Nanobody swaps against an AbiEii/AbiGii toxin family nucleotidyl transferase

The target is a nucleotidyl transferase of the AbiEii/AbiGii toxin family, from an Actinomycetes bacterium.

Target sequence: MKTSIAGEPWEELFDLAVGLIDHVSLNSKVEWSFGGGTVLMFRLNHRRSKDIDIFIADQQLLGMFSPRLHDYVHALTASYSEEVQAIKLQFPMGEIDFIVAESLTQTPFEKSEVRGRPVMLETPAEIIAKKLWHRGHLATGRDLFDLAAVAAHDPALLRGAKISMQKNAETFLYQCRVRERVIRAQYEAIDTLDFHLSYEDSMELARSMLSPLISSQ

Starting nanobody, numbered sequentially: QVQLQESGGGLVQAGGSLRLSCAASGTIRNINLMGWYRQAPGKERELVAGIYGQSYPYYADSVKGRFTISRDNAKNTVYLQMNSLKPEDTAVYYCAVRLRSLRRVGVLQIYWGQGTQVTVSS

Folding the sequences together gives this model.
Amino acid sequence: MKTSIAGEPWEELFDLAVGLIDHVSLNSKVEWSFGGGTVLMFRLNHRRSKDIDIFIADQQLLGMFSPRLHDYVHALTASYSEEVQAIKLQFPMGEIDFIVAESLTQTPFEKSEVRGRPVMLETPAEIIAKKLWHRGHLATGRDLFDLAAVAAHDPALLRGAKISMQKNAETFLYQCRVRERVIRAQYEAIDTLDFHLSYEDSMELARSMLSPLISSQ
Amino acid sequence: QVQLQESGGGLVQAGGSLRLSCAASGTIRNINLMGWYRQAPGKERELVAGIYGQSYPYYADSVKGRFTISRDNAKNTVYLQMNSLKPEDTAVYYCAVRLRSLRRVGVLQIYWGQGTQVTVSS
């Protein structure tokens, strides 16, 4: 049982996610993009990531991806959670999230092809902007790792995200300080690929990117 | 698609220095990592030093402070300056380039040089 080129968890989850989008698209116009940690993995090869994050512009379409409301979703999985702005579907190989969110940056995605499908892939700026904007007050080791990986790869990639990161820049750094033991444990448990940086050095990179935003408020 | 030409290996006394170079040619875009791996007899290939993204250097703990990686972007060439060499640094050193294609994501592409022998005598 080798998981060499084909059969990676994200590949199976991606095919399932796009299949659902295709089904909904038969009767609705679905504007969507592919983002989150797995797209950062495509761009940076920084850590292993498997979950599929699909961003939808239209709130009215979110329910179309609910296993509670639709048999075509329930047939794929009965294990899910439903939030005001997201539906999260659980599968043995990982999770598919359908998330309602607006673009936060001026260049939020780029055309690409994933597994033979045309896809709008979020840029590193958009991905980090969303992490800090929506979840910065709930800082995690993985969010720290992703921020540090983008900054180490090329800090210019974060230029378009500065306004969005400003919202929770102070809170993010505060959480990293007061919850250090938990965040460090999460950080050190990450299945890394090309990016290898200690927790301490990653915190220094994060401070260098976020602290100027606090003082400019 | 990518060709890697290594040079600079050889035999050196313990405490000595060597400088490895690796020139990359062909279709080179979206470099995630460019650097050096090594493999001693009977051991697994290990990452020694690399440049992550545009300019961020990484060093294995066993070589920190002794080895320095640098890149000449105009020539697509990476250099590994190896100082204070020890017999345990003896290995075949491989240049490696990892690329990502934004047009066809999910395809992992790593290119290897032919390897250059480094031998450190005591």

All structures and binding effects described here are computed predictions, not laboratory measurements.

1. The first design makes the CDR2 swap G53H, at a glycine that only grazes target H153. Predicted binding is greatly reduced, and the starting nanobody remains the baseline. No reliable binding arrangement emerges, perhaps because a histidine ring needs room that glycine does not.

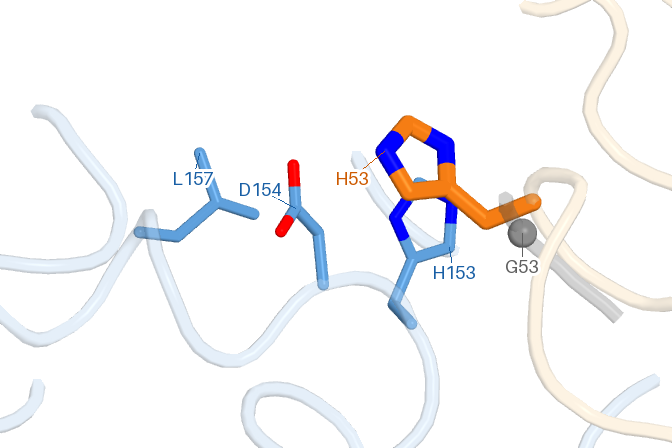
G53H overlaid on the baseline pose, with the old residue gray, the new side chain orange and target H153, D154 and L157 blue. Dashes in these pictures mark polar contacts in a single prediction; the text counts only contacts that most of the models share.

2. Y52Q replaces a CDR2 tyrosine that hydrogen-bonds to the target's L44 backbone and lies against its A152, H153, D194 and F195. The design comes out far behind in the prediction. Its placement is uncertain; glutamine can form hydrogen bonds but probably cannot replace the ring's broad surface.

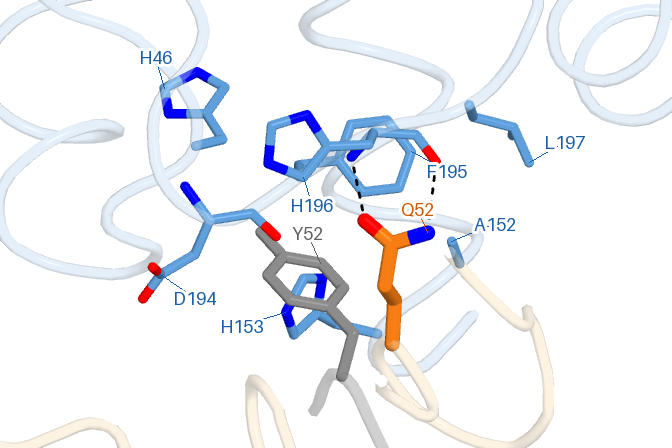
Y52Q among target A152, H153, D194 and F195.

3. In CDR1, N32Y changes an asparagine that touches target L44 and hydrogen-bonds to target H153. The nanobody is predicted to bind much more weakly. It finds no dependable position, suggesting that tyrosine is too bulky here.

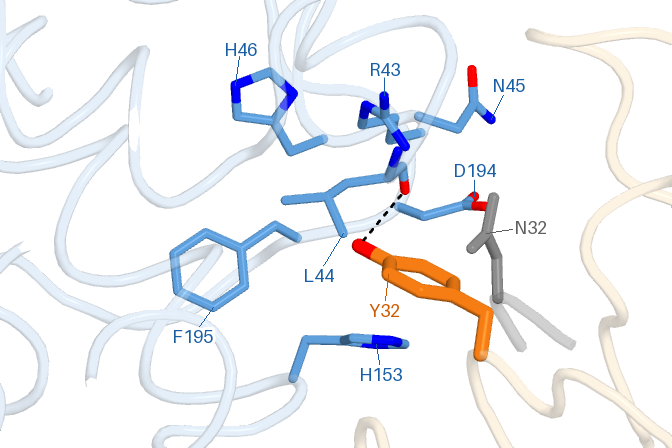
N32Y near target L44, N45, H153 and D194.

4. Q54K+Y56L alters two CDR2 residues. Q54 shares a backbone hydrogen bond with target H153 and touches D154, while Y56 rests on target A152 and L197. Predicted binding falls sharply. The complex is poorly defined, and either the added charge or the lost ring could be responsible.

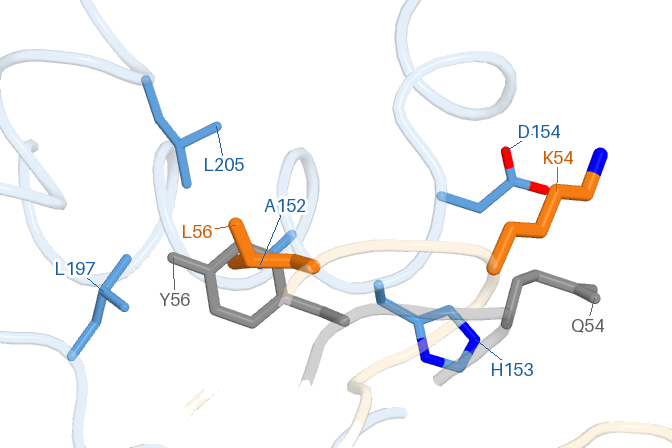
Q54K+Y56L beside target A152, H153, D154 and L197.

5. Y58F removes the hydroxyl from a CDR2 ring lying against target H196. Predicted binding is essentially unchanged, and the swap is not kept. Phenylalanine preserves the contact, so the hydroxyl seems dispensable. Binder N32 also gains hydrogen bonds to the target's L44 backbone and D194, without evident benefit.

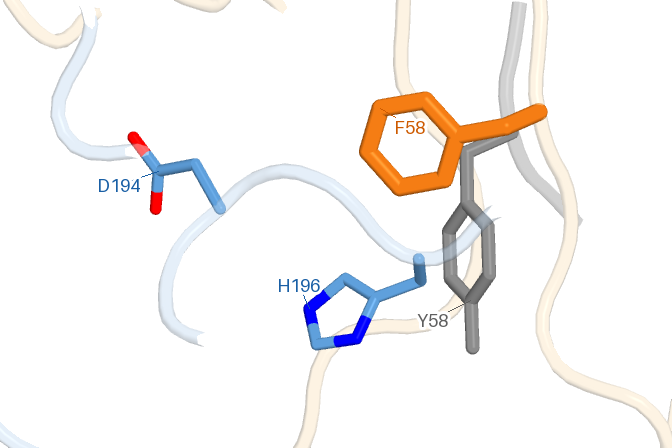
Y58F with target D194 and H196.

6. R103Y changes a CDR3 residue whose backbone hydrogen-bonds to that of target E113. The prediction is about level, so the baseline stands. The bond survives, which probably explains the tolerance, since it needs no particular side chain. Elsewhere, binder Y56 reaches target L205, and binder R100 hydrogen-bonds to target H153.

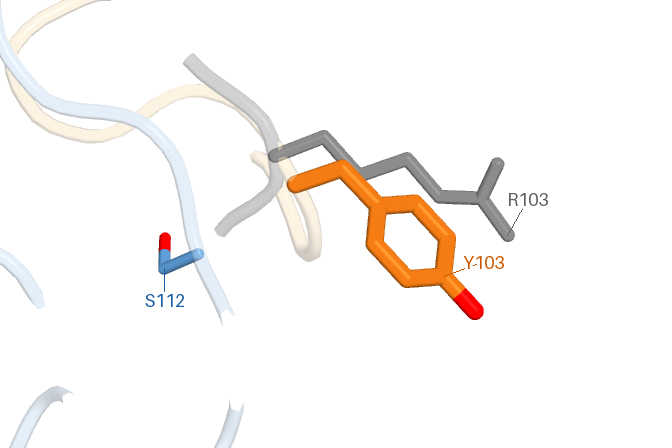
R103Y beside target S112.

7. Q109Y replaces a CDR3 glutamine that has no consistent contact with the target. Predicted binding is greatly improved, and this design becomes the baseline. The tyrosine lies against target K2, whose long aliphatic stem may suit a flat ring. Binder N32 exchanges packing against target L44 for hydrogen bonds to its backbone and to D194. Binder Y56 reaches target L205, while binder R98 leaves target N45. Similar N32 and Y56 gains accompany designs 5 and 6, so they are unlikely to explain the improvement alone.

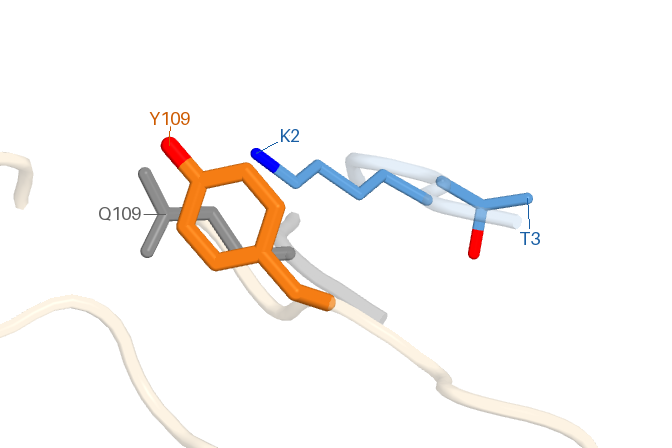
Q109Y with target K2 and T3.

8. G106S+I110S puts two serines in CDR3, where G106 skims target I5 and F42 and I110 touches target T3. The design is predicted to bind more tightly, and both swaps join Q109Y in the baseline. S106 nestles against target W10, F42 and V114, while S110 keeps T3 and adds a backbone hydrogen bond with target K2. Binder R103 and R104 gain contacts along target S112 and E113, though a few contacts elsewhere lapse. The loop may be better seated, but neither serine can be credited separately.

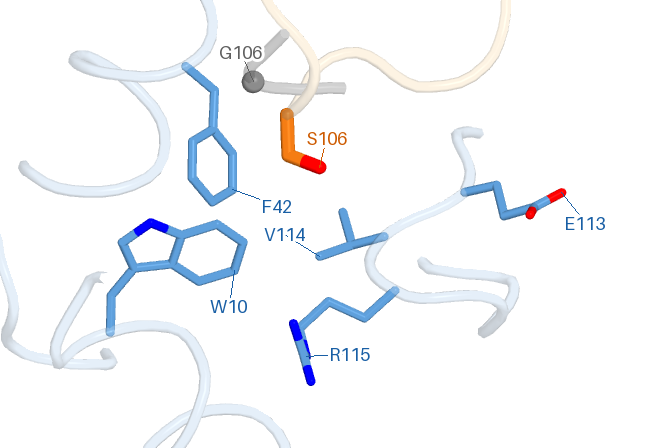
G106S among target W10, F42 and V114.

9. R98K exchanges the CDR3 arginine that forms a salt bridge with target D194. Predicted binding holds about steady, and the baseline keeps arginine. Lysine preserves the bridge, suggesting that either positive side chain serves, although binder L33 loses its contact with D194.

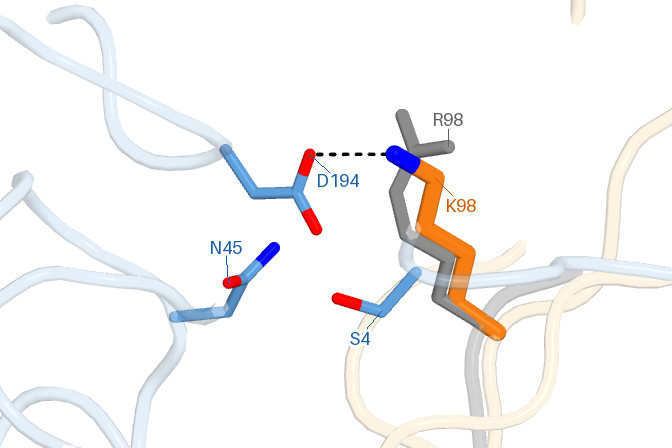
R98K near target S4, N45 and D194.

10. V105P alters a CDR3 valine that contacts target F42, R43, S112 and L121, with a backbone hydrogen bond to S112. The design comes out roughly even in the prediction and is not adopted. Proline, which lacks a backbone NH, retains only the packing against S112 and L121, and binder R103 also loses its bond to S112. The contacts do not explain why these losses cost so little.

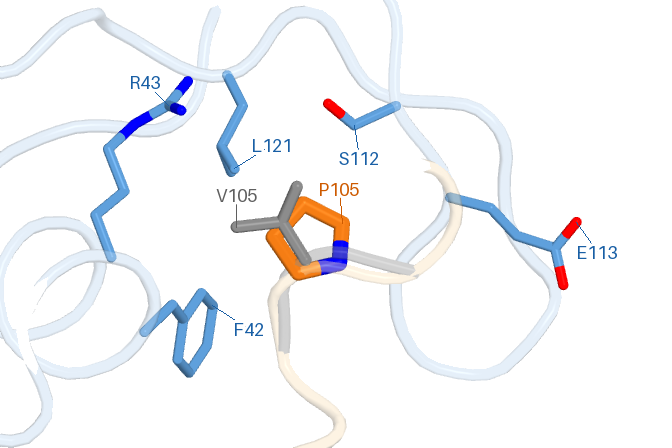
V105P among target F42, R43, S112 and L121.

11. N32L+L108F changes the asparagine that hydrogen-bonds to the target's L44 backbone, H153 and D194, along with a CDR3 leucine touching target N45. Predicted binding is reduced. F108 keeps its contact, while L32 touches target L44, N45 and D194 without hydrogen bonding. Binder R103 also loses its backbone bonds to the target. The missing polar contacts are a plausible cause, though the swaps are not separated.

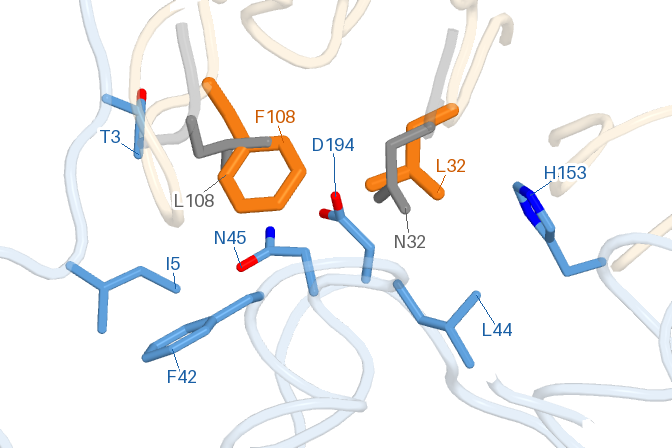
N32L+L108F with target L44, N45, H153 and D194.

12. L33V+V105K shortens a CDR1 leucine resting on target D194 and replaces the valine beside target F42, R43, S112 and L121. The prediction puts this design far behind the baseline. No convincing complex forms. Lysine may be ill suited to a partly hydrophobic patch containing an arginine, but the shorter residue 33 could also contribute.

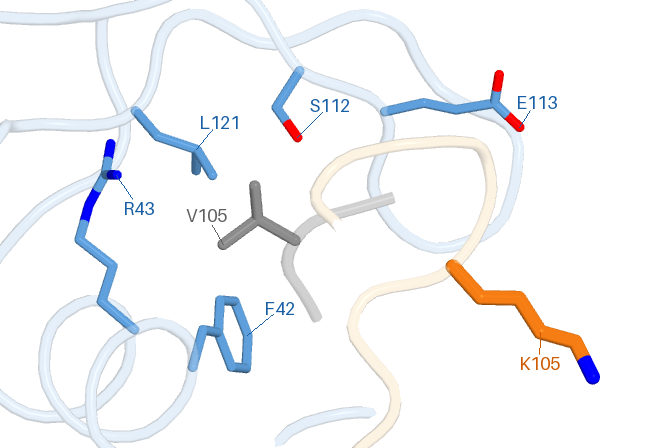
V105K overlaid on the baseline pose, with target F42, R43, S112 and L121.

13. N32L+Q54P replaces the asparagine bonded to target L44, H153 and D194, and the glutamine whose backbone pairs with target H153. Much weaker binding is predicted. L32 touches only L44, and P54 scarcely reaches H153. Both positions lose their hydrogen bonds, and proline's constrained backbone may compound the loss of the asparagine.

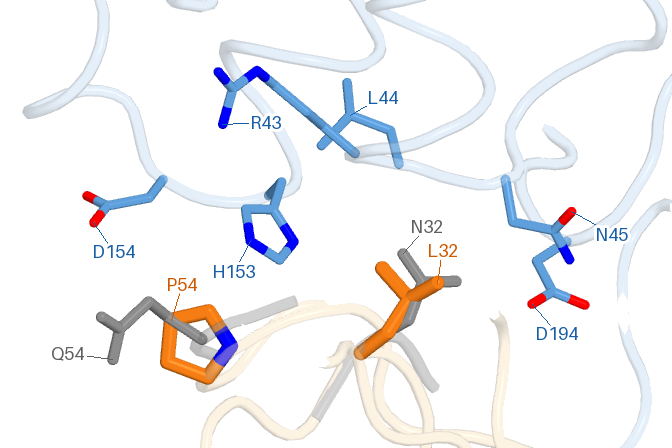
N32L+Q54P near target L44, H153, D154 and D194.

14. Y52N puts a small amide in place of the tyrosine spanning the target's L44 backbone, A152, H153, D194 and F195. Predicted binding drops steeply. The nanobody cannot be placed reliably, and, as with glutamine, the missing ring is the likely reason.

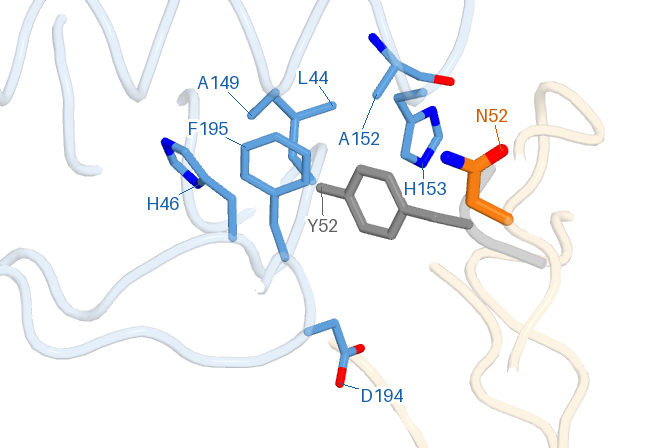
Y52N overlaid on the baseline pose, with target L44, A152, H153, D194 and F195.

15. N32Q+S110D lengthens the amide bonded to target L44, H153 and D194, and adds charge where serine meets target K2 and T3. The design comes out behind in the prediction. Q32 keeps two hydrogen bonds but loses the one to D194. D110 shifts its backbone bond to target M1 and leaves T3, while binder V105 and S106 each lose a contact. Either the longer amide or a displaced CDR3 could account for the decline.

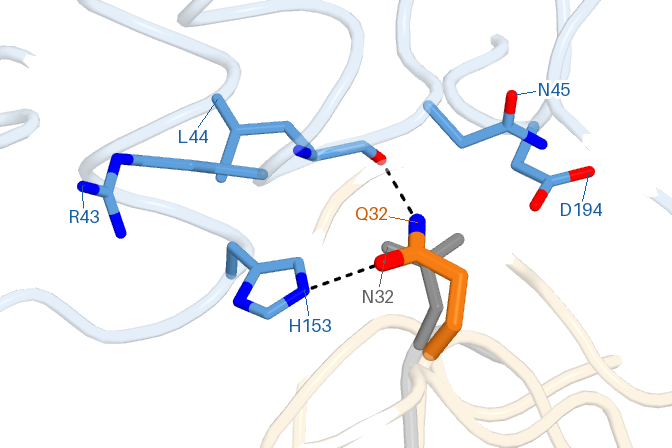
N32Q beside target L44, N45, H153 and D194.

16. Y52R+Y58N removes two CDR2 rings, one set among target L44, A152, H153, D194 and F195, the other against target H196. This nanobody is predicted to bind far more weakly. It has no well-defined docking position. The other swaps at 52 suggest that losing this tyrosine could suffice, though Y58N may add to the cost.

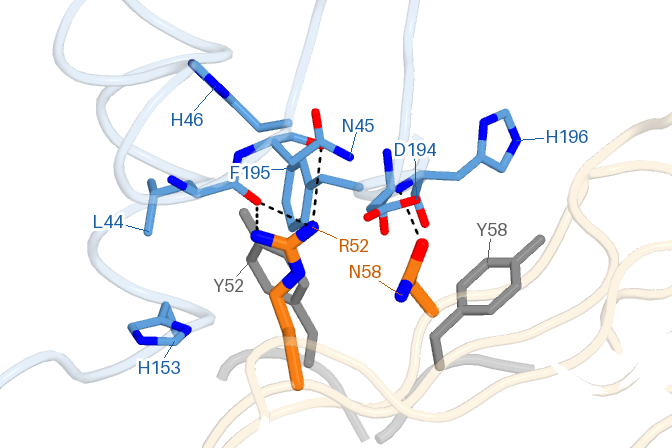
Y52R+Y58N with target L44, H153, D194, F195 and H196.

17. L33Y+R98K changes two neighbors of target D194, the leucine touching it and the arginine salt-bridged to it. Predicted binding is reduced. K98 keeps the bridge, but Y33 makes little contact with D194, and a few new contacts elsewhere do not compensate. Since R98K alone is neutral, the bulkier residue 33 is the likelier cause.

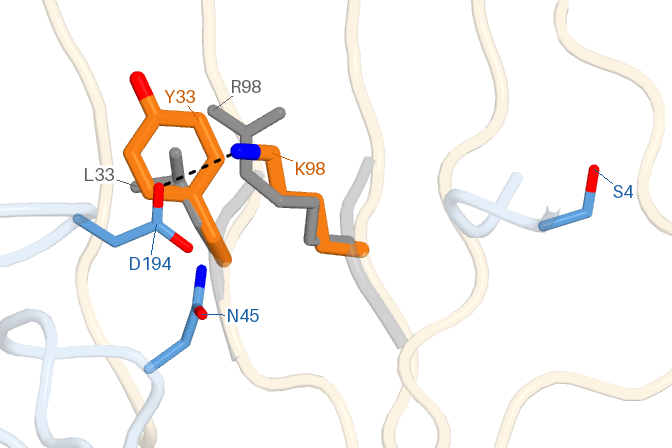
L33Y+R98K near target S4, N45 and D194.

The best design overall is design 8, which carries G106S+Q109Y+I110S and is predicted to bind much more tightly than the starting nanobody, with a confidently modelled interface.

Its sequence: QVQLQESGGGLVQAGGSLRLSCAASGTIRNINLMGWYRQAPGKERELVAGIYGQSYPYYADSVKGRFTISRDNAKNTVYLQMNSLKPEDTAVYYCAVRLRSLRRVSVLYSYWGQGTQVTVSS

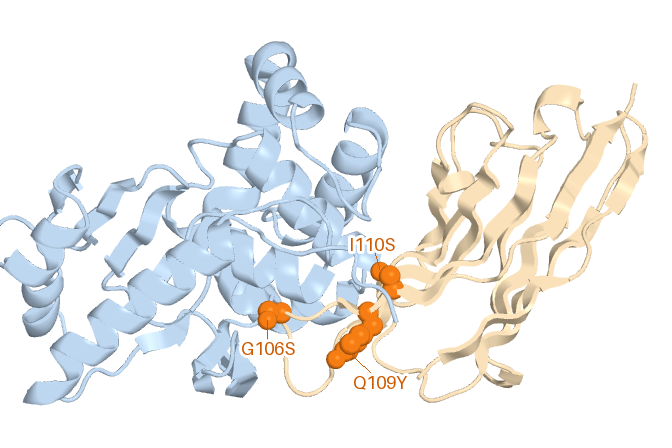
The whole complex, with the target pale blue, the binder pale orange and the G106S+Q109Y+I110S side chains as orange spheres.

The predictions favor a closely fitted core around target L44, H153 and D194. On the binder, this means tyrosine at 52, a short hydrogen-bonding asparagine at 32, glycine at 53 and probably leucine at 33. Arginine or lysine serves at 98, and tyrosine or phenylalanine at 58. Binder Q54 and Y56 are best retained, although they are changed only in combinations.

The predicted gains come from CDR3: tyrosine at 109, though its contact with target K2 is not a steady feature of the final model, and the paired serines at 106 and 110, which meet the target's W10, F42 and V114 patch and its N-terminus respectively. Binder position 103 tolerates tyrosine, and 105 tolerates proline. The predictions disfavor removing the ring at 52 or adding bulk at 32 or 53 and, on the less certain evidence of paired swaps, resizing 33 or introducing proline at 54, lysine at 105 or aspartate at 110.